The target was the transcription antitermination factor NusB from Bacillota.

Target sequence: MEISRNKQHDYAFQVIYSFLILETCKVTIDFQKIIELIYDEPYDEIDVFSKELLIDSLKYQNIIINFVEKYLKNWRFNRLNYCSQAILILSLAEYYYMKDVDKAVIINIAVKLAKKYAGENDYRFINGVLDNCLKENGRIE

Starting binder sequence: MLTRAEMIERVDKMIEAFREEGQSEKTQEAIEELEDIKEEIMRYRPDGDDDDEEFDEDYVDTFLDAFQNIVVRFVRAKKVR

A model of the two together, with the target as the first chain:
Amino acid sequence: MEISRNKQHDYAFQVIYSFLILETCKVTIDFQKIIELIYDEPYDEIDVFSKELLIDSLKYQNIIINFVEKYLKNWRFNRLNYCSQAILILSLAEYYYMKDVDKAVIINIAVKLAKKYAGENDYRFINGVLDNCLKENGRIE
Amino acid sequence: MLTRAEMIERVDKMIEAFREEGQSEKTQEAIEELEDIKEEIMRYRPDGDDDDEEFDEDYVDTFLDAFQNIVVRFVRAKKVR
Repeated sequence: MEISRNKQHDYAFQVIYSFLILETCKVTIDFQKIIELIYDEPYDEIDVFSKELLIDSLKYQNIIINFVEKYLKNWRFNRLNYCSQAILILSLAEYYYMKDVDKAVIINIAVKLAKKYAGENDYRFINGVLDNCLKENGRIE
Repeated sequence: MLTRAEMIERVDKMIEAFREEGQSEKTQEAIEELEDIKEEIMRYRPDGDDDDEEFDEDYVDTFLDAFQNIVVRFVRAKKVR
């Protein structure tokens, strides 16, 4: 039986968060192993939604970062804490590349993750950034 | 394959990454595990006192596995109370 959509978002967030931390240490990252550690399942048993969300998050990571920086005014993306970075990458990957859910749903998911893993200033910040950068009929360049 | 200096650099980068995540019991636990690994790397002398020798690939792999496990454990335990 497939895990809930809420768990799928939570686990995918944890994978991206872990990846961002590990990326700074210049080691070869075994992405499949990180996924298996977090989902507690062999990769082949992991649901298609999770795999697509994770693949899109990694594949379009740099495009997403460059796009979001336009809305950060006085901050570079890499100055954000890793938790906020992971939430933003995941949220934009789902909104712009999977295109299954509306802006309001994406923001609700992101704020829920920020409330669980970060703090009050972080979830207000994430809400504001997503409200500006999630464009109806828009595209990421 | 990595030298001792290259492995120490990676451990130090990870310690700094956890310090940037804030001060909590969980970040301190992760940093303490990394400090223990750093001590092990500094003491590991399979071919004598040659600090420039590259480490065995299997030893490097166990080190990389430990990094991934530490990070995932930290992320899974991190929650706001």

All structures and changes in binding described here were computed predictions, and none was checked by experiment.

Round 1 combined A17F and V71W, which were expected to hurt binding badly, so the starting design remained the incumbent. In helix 3, binder Val71 had nestled against target Ser18, Ile21 and Leu22. Tryptophan kept those neighbours, reached Tyr17 and hydrogen-bonded to Ser18, while Phe17 in binder helix 1 settled on target Ile21. However, binder Glu21 lost its hydrogen bond to target Tyr17 and its packing on Tyr82. The two large rings may have crowded the interface, though neither could be blamed alone.

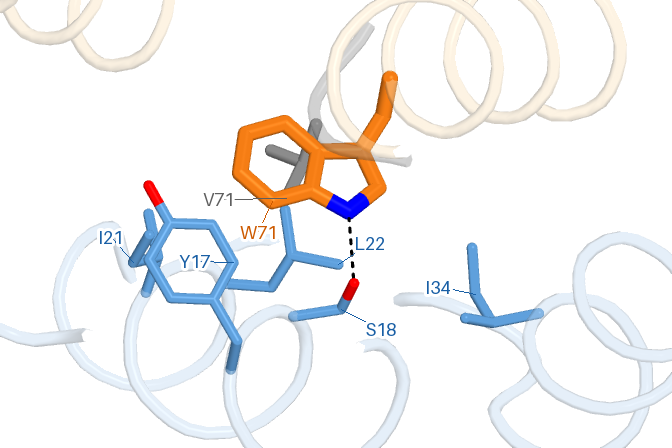
V71W is shown with the old side chain in gray, the new one in orange, and target Tyr17, Ser18, Ile21, Leu22 and Ile34 in blue. Dashes in these pictures mark polar contacts in a single prediction; the description keeps to bonds found in a majority of the models.

Round 2 tried D65E, with no appreciable change in predicted binding. Aspartate and glutamate at this helix 3 position both formed a salt bridge with target Lys33, whose flexible side chain could presumably accommodate either length. The incumbent stayed.

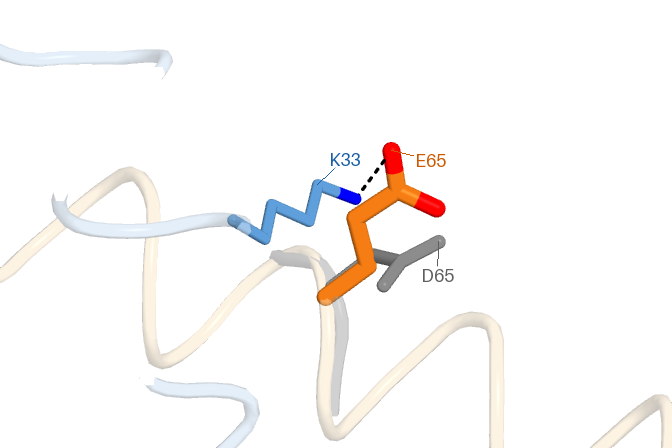
D65E is shown beside target Lys33.

In round 3, R76K was expected to help, and it became part of the incumbent. Binder Arg76, in helix 3, had hydrogen-bonded to the backbone of target Leu37. Lysine preserved that bond and the positive charge, and also lay against Ile38. Its slimmer tip may have fitted this spot more easily than the broad guanidinium group.

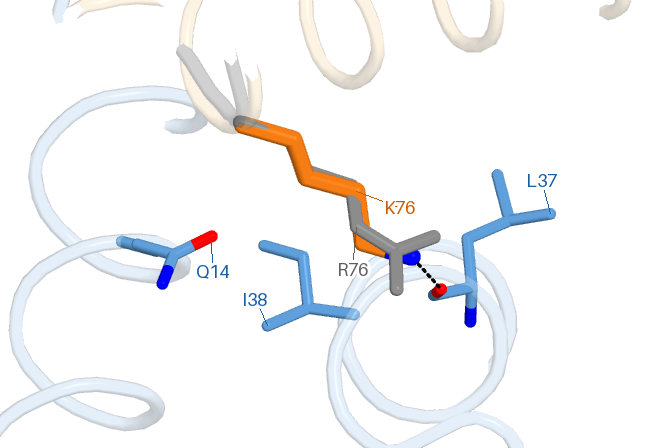
R76K is shown with target Gln14, Leu37 and Ile38.

V72P, in round 4, was expected to hurt severely and was discarded. Binder Val72 had rested on target Leu37 and Ile38, and proline added Ser18 and Ile34 to these. But proline lacks the backbone amide hydrogen that a helix needs, and it probably distorted helix 3. Consistent with that, binder Phe74 slipped off target Ile21 and binder Val75 left target Ser18.

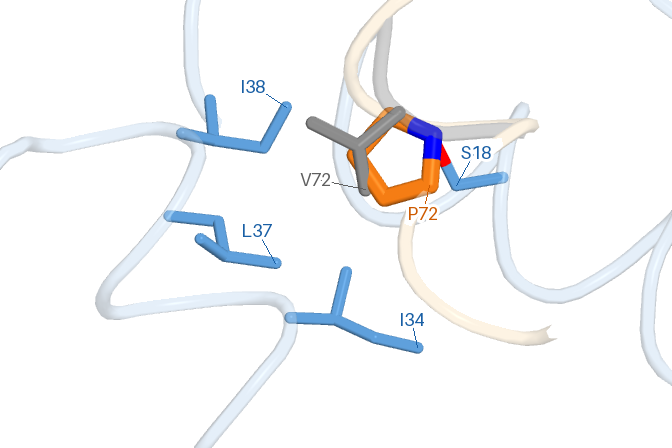
V72P is shown among target Ser18, Ile34, Leu37 and Ile38.

Round 5 paired F74L with V80T, both in helix 3, and the pair was expected to hurt. Binder Phe74 had covered target Ile21, whereas the smaller leucine only grazed Tyr17. Binder Thr80 retained valine's backbone hydrogen bond and packing with target Lys116 but no longer lay against Tyr117 or Ala118. Either loss of nonpolar contact could have been responsible, and neither mutation was kept.

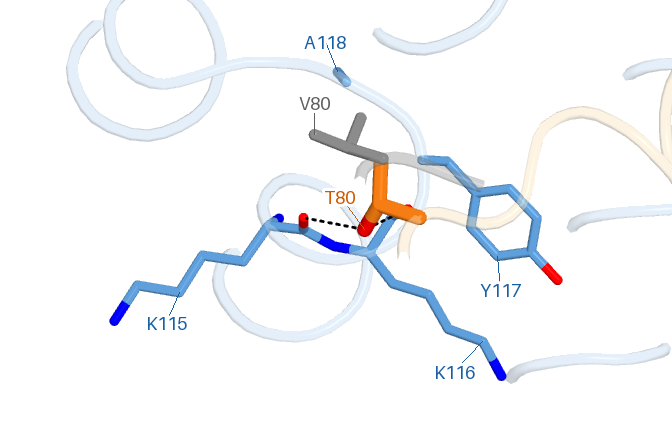
V80T is shown with target Lys115, Lys116, Tyr117 and Ala118.

For E20D and V80I in round 6, the expected effect was neutral, leaving the incumbent in place. Binder position 20, in helix 1, had no lasting contact with the target as either acid. Binder Ile80 reproduced valine's backbone bond to target Lys116 and its packing on Lys116, Tyr117 and Ala118, so the extra carbon apparently found nothing new to do.

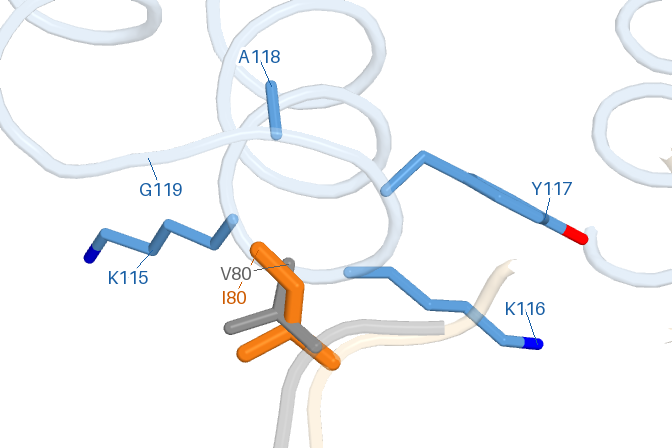
V80I is shown against the target stretch from Lys115 to Gly119.

Round 7 tested V71I alone, which was expected to hurt and was dropped. Isoleucine touched the same target residues as valine: Ser18, Ile21 and Leu22. Nearby, though, binder Phe74 moved from target Ile21 to Tyr17, and binder Val75 lost target Ser18. The site seemed so closely fitted that even one added carbon unsettled its neighbours.

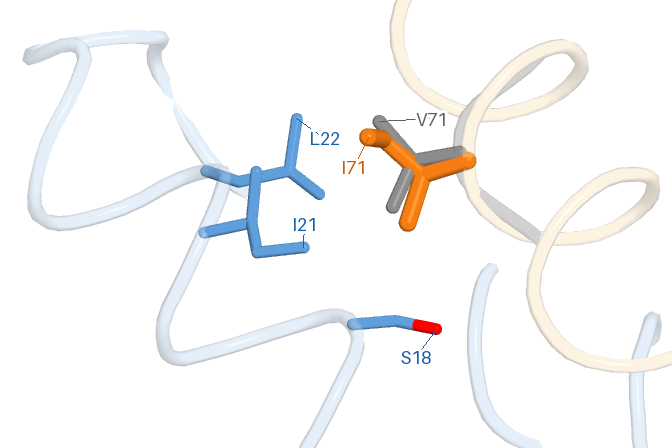
V71I is shown with target Ser18, Ile21 and Leu22.

Round 8 brought K13H and V71S, together expected to hurt a great deal. In helix 1, binder His13 exchanged lysine's packing on target Cys25 for a hydrogen bond to the Thr24 backbone. Binder Ser71 hydrogen-bonded to target Ser18 but gave up Ile21, as did binder Phe74. A small polar residue was plausibly a poor filler for this largely nonpolar site, although the histidine may have contributed. The incumbent was unchanged.

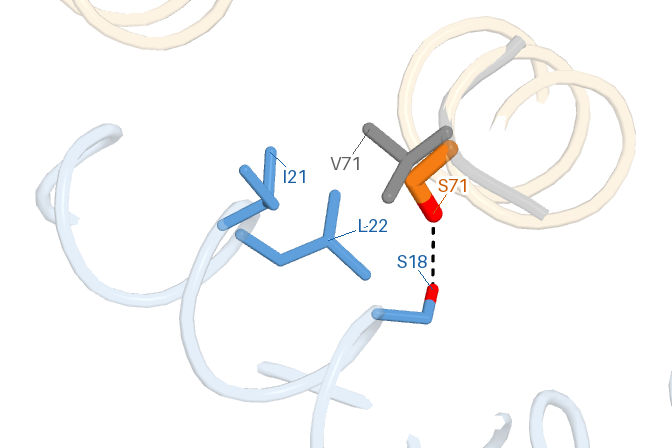
V71S is shown next to target Ser18, Ile21 and Leu22.

A17L and D65Q followed in round 9, were expected to hurt, and were set aside. Binder Ala17 had scarcely reached the target, while leucine packed on Ile21 and Tyr82, though binder Glu21 lost its own packing on that tyrosine. Neutral Gln65 could not replace the binder's salt bridge to target Lys33 and made no stable contact. Either loss might have outweighed the leucine's added packing.

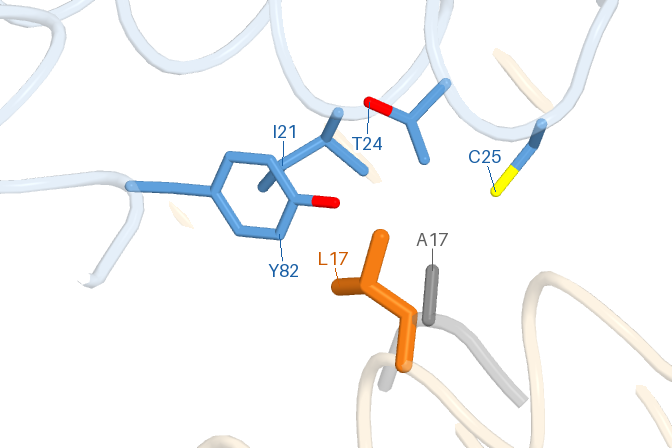
A17L is shown with target Ile21, Thr24, Cys25 and Tyr82.

In round 10, the single mutation E21N was expected to hurt sharply and was rejected. Binder Glu21, in helix 1, had hydrogen-bonded to target Tyr17 and leaned on Tyr82. Asparagine kept the bond but lost the packing. Being shorter, uncharged and less suited to a helix, it suggested that glutamate supplied more than a hydrogen bond, though the contacts alone did not account for so large a drop.

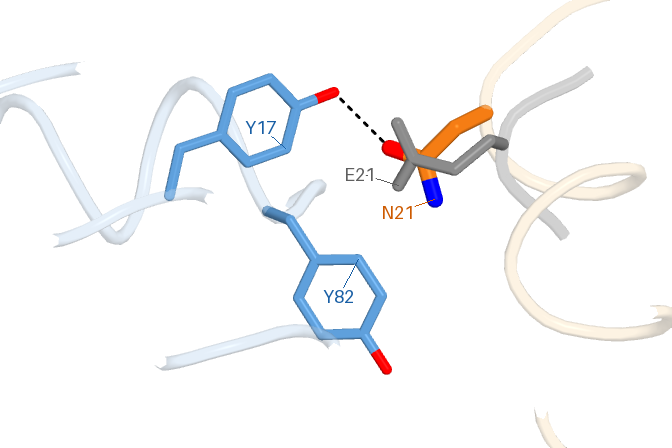
E21N is shown with target Tyr17 and Tyr82.

Round 11 changed helix 3 with F67M and K79G, a combination expected to help, and both entered the incumbent. Binder Met67 lay on target Val27 as phenylalanine had. Binder Lys79 had packed on target Lys116 and Tyr117, bringing two positive charges together, whereas glycine hardly touched either residue. Relief of that repulsion may have outweighed the lost packing and the loss of binder Val80's backbone bond to target Lys116, but the credit could not be divided between the mutations.

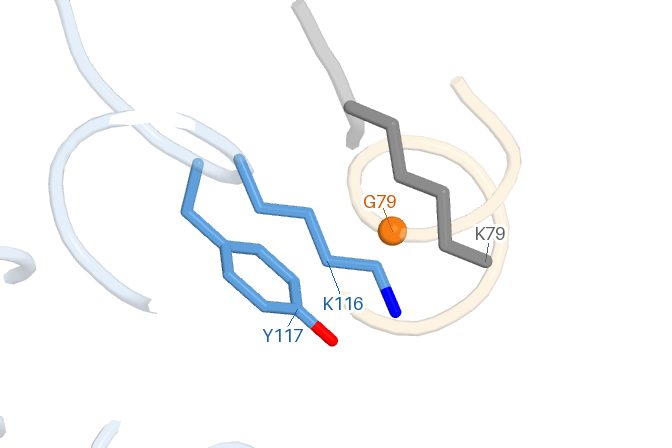
K79G is shown beside target Lys116 and Tyr117.

K13E and A17M, in round 12, were expected neither to help nor to hurt, and were not adopted. Binder Glu13 removed a like-charge pairing with target Lys26 but gave up lysine's packing on Cys25 and Lys26. Binder Met17 reached target Ile21 and Tyr82, while binder Glu21 lost its packing on target Tyr17 and Tyr82. Gains and losses may have cancelled.

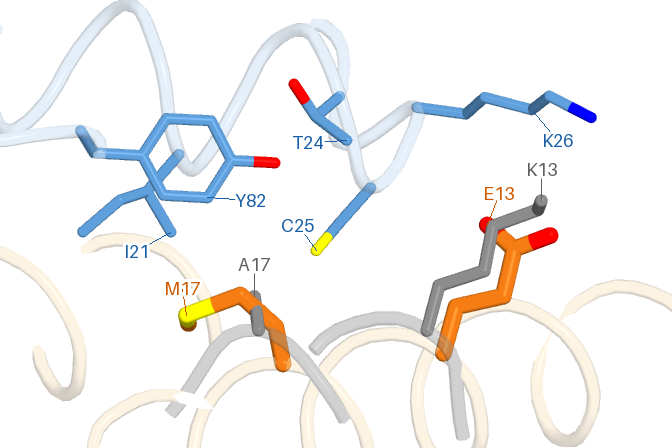
K13E and A17M are shown with target Ile21, Thr24, Cys25, Lys26 and Tyr82.

Round 13 joined K13E to K76Q, and predicted binding stayed about level, so the incumbent stood. This time binder Glu13 kept contact with target Cys25, again without the repulsion from Lys26. Binder Gln76 traded lysine's contacts with target Leu37 and Ile38 for a hydrogen bond to Gln14. Unless the two effects offset each other, neither position depended on a positive charge.

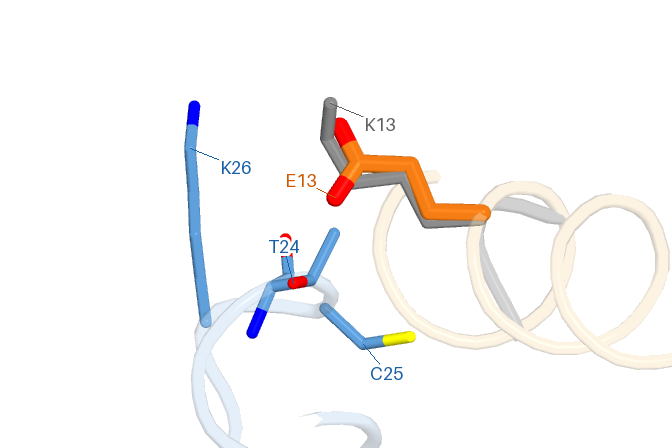
K13E is shown with target Thr24, Cys25 and Lys26.

Round 14 made A17I on its own, which was expected to help and gave a new incumbent. Where alanine had made only glancing contact, isoleucine packed on target Ile21, Thr24 and Tyr82. Binder Glu21 held on to target Tyr82 and gained Asn81, whereas it had lost that tyrosine in the designs with phenylalanine, leucine or methionine at position 17. Isoleucine's branch close to the backbone may have filled the gap without displacing the glutamate, although those earlier designs each carried a second mutation.

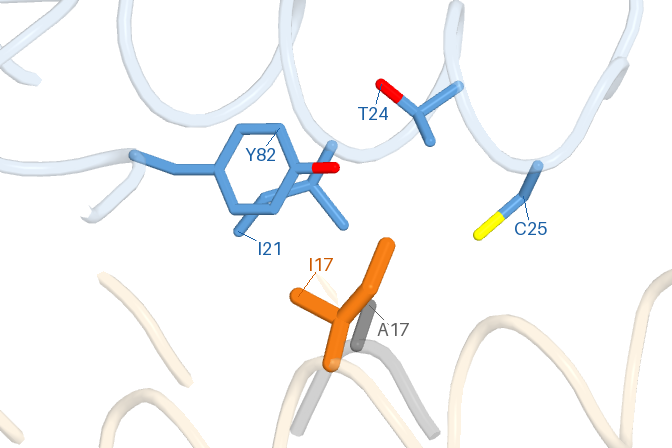
A17I is shown among target Ile21, Thr24, Cys25 and Tyr82.

Little difference was expected from R19E and M42L in round 15, and neither was retained. Binder positions 19, in helix 1, and 42, in helix 2, made no persistent contact with the target before or after, which probably explained why even a charge reversal was tolerated.

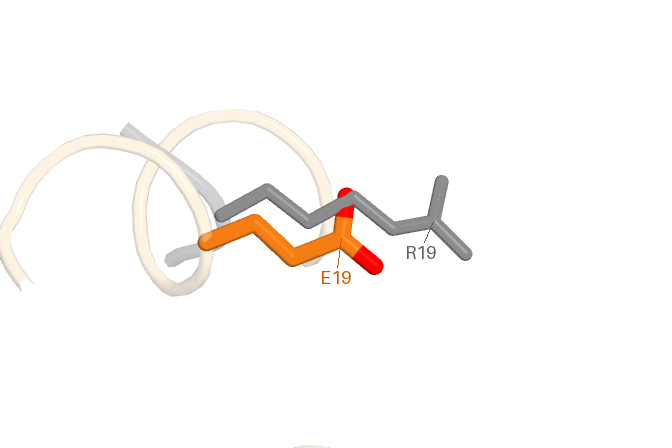
R19E is shown, with no target residue near enough to be drawn.

Round 16 introduced R10Y and V72Y, which were expected to hurt heavily and were abandoned. In helix 1, binder Tyr10 packed on target Lys26 and Val27 but lost arginine's hydrogen bond to the Lys26 backbone. Binder Tyr72 met target Leu37 and Ile38 as valine had, with far more bulk. Binder Glu21 also lost its bonds to the backbone of target Tyr82 and Cys83, hinting that one or both rings had shifted the binder.

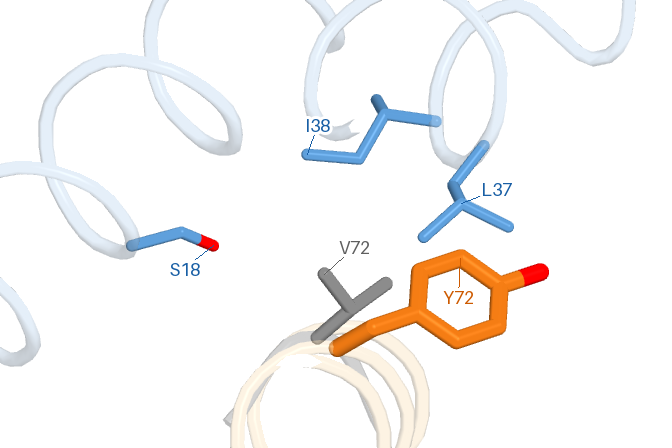
V72Y is shown with target Ser18, Leu37 and Ile38.

In round 17, V75D with R81Q was expected to hurt, and the incumbent held. Binder Val75, in helix 3, had packed on target Gln14, Tyr17 and Ser18. Aspartate added hydrogen bonds to Ser18, but probably at the cost of partly burying a charge. At the binder's C-terminus, Arg81 had bonded to the backbone of target Lys115, Lys116 and Ala118, all of which glutamine let go. Either mutation could have explained the decline.

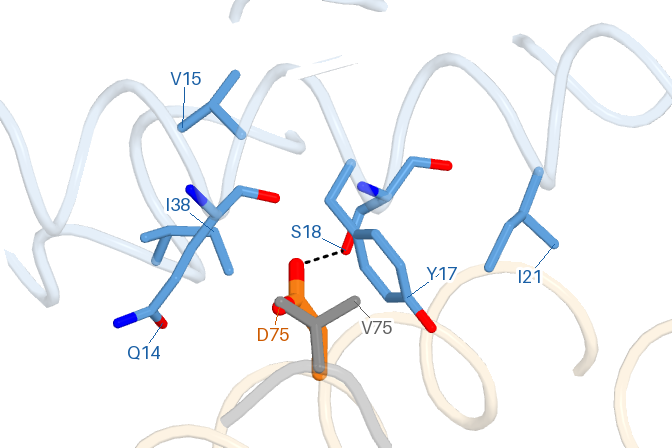
V75D is shown with target Gln14, Val15, Tyr17, Ser18, Ile21 and Ile38.

Round 18 tried L64F and K76S, with an expected effect close to none, and they were not carried forward. In helix 3, binder Phe64 extended leucine's contact with target Val27 to Thr28. Binder Ser76 surrendered lysine's hydrogen bonds to target Gln14 and the Ile38 backbone, along with its packing on Ile38. Those contacts were either dispensable or made up for by the larger ring.

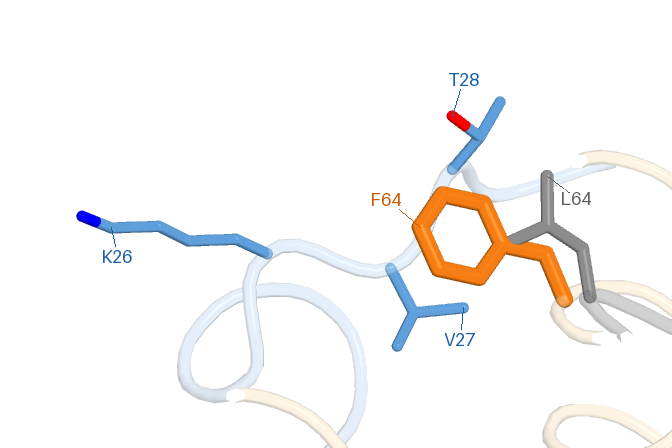
L64F is shown beside target Lys26, Val27 and Thr28.

The best design overall was the incumbent from round 14, carrying A17I, F67M, R76K and K79G. It was predicted to bind far better than the starting design, and its interface was modelled with confidence.

Final binder sequence: MLTRAEMIERVDKMIEIFREEGQSEKTQEAIEELEDIKEEIMRYRPDGDDDDEEFDEDYVDTFLDAMQNIVVRFVKAKGVR

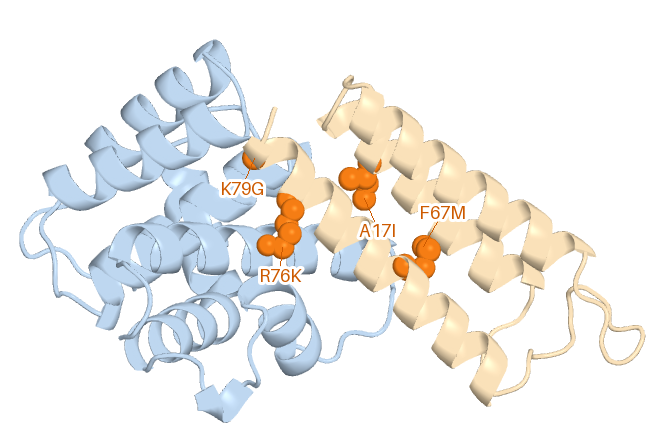
The whole final complex is shown with the target in pale blue, the binder in pale orange, and the side chains that differ from the start as orange spheres.

Overall, the predictions favored a closely fitted nonpolar core on binder helices 1 and 3. Valine suited binder position 71 against target Ser18, Ile21 and Leu22, position 72 against Leu37 and Ile38, and position 75 against Gln14, Tyr17 and Ser18. Binder Phe74 and Ile17 covered target Ile21, with the isoleucine also reaching Thr24 and Tyr82. Target Val27 accepted a range of nonpolar side chains from binder positions 64 and 67.

Around that core, the predictions favored glutamate at binder position 21, facing target Tyr17 and Tyr82. With less certainty, since their losses came in paired mutations, they also favored an acid at 65 for target Lys33 and arginines at 10 and 81 to bond with the target's backbone. Lysine was preferred to arginine at binder position 76, though smaller polar residues were tolerated in combinations, and glycine at 79, together with Met67, was preferred to a lysine beside target Lys116. The changes to avoid were proline within helix 3, a shorter neutral residue at 21, and larger or polar replacements for the core valines, even when these offered new hydrogen bonds.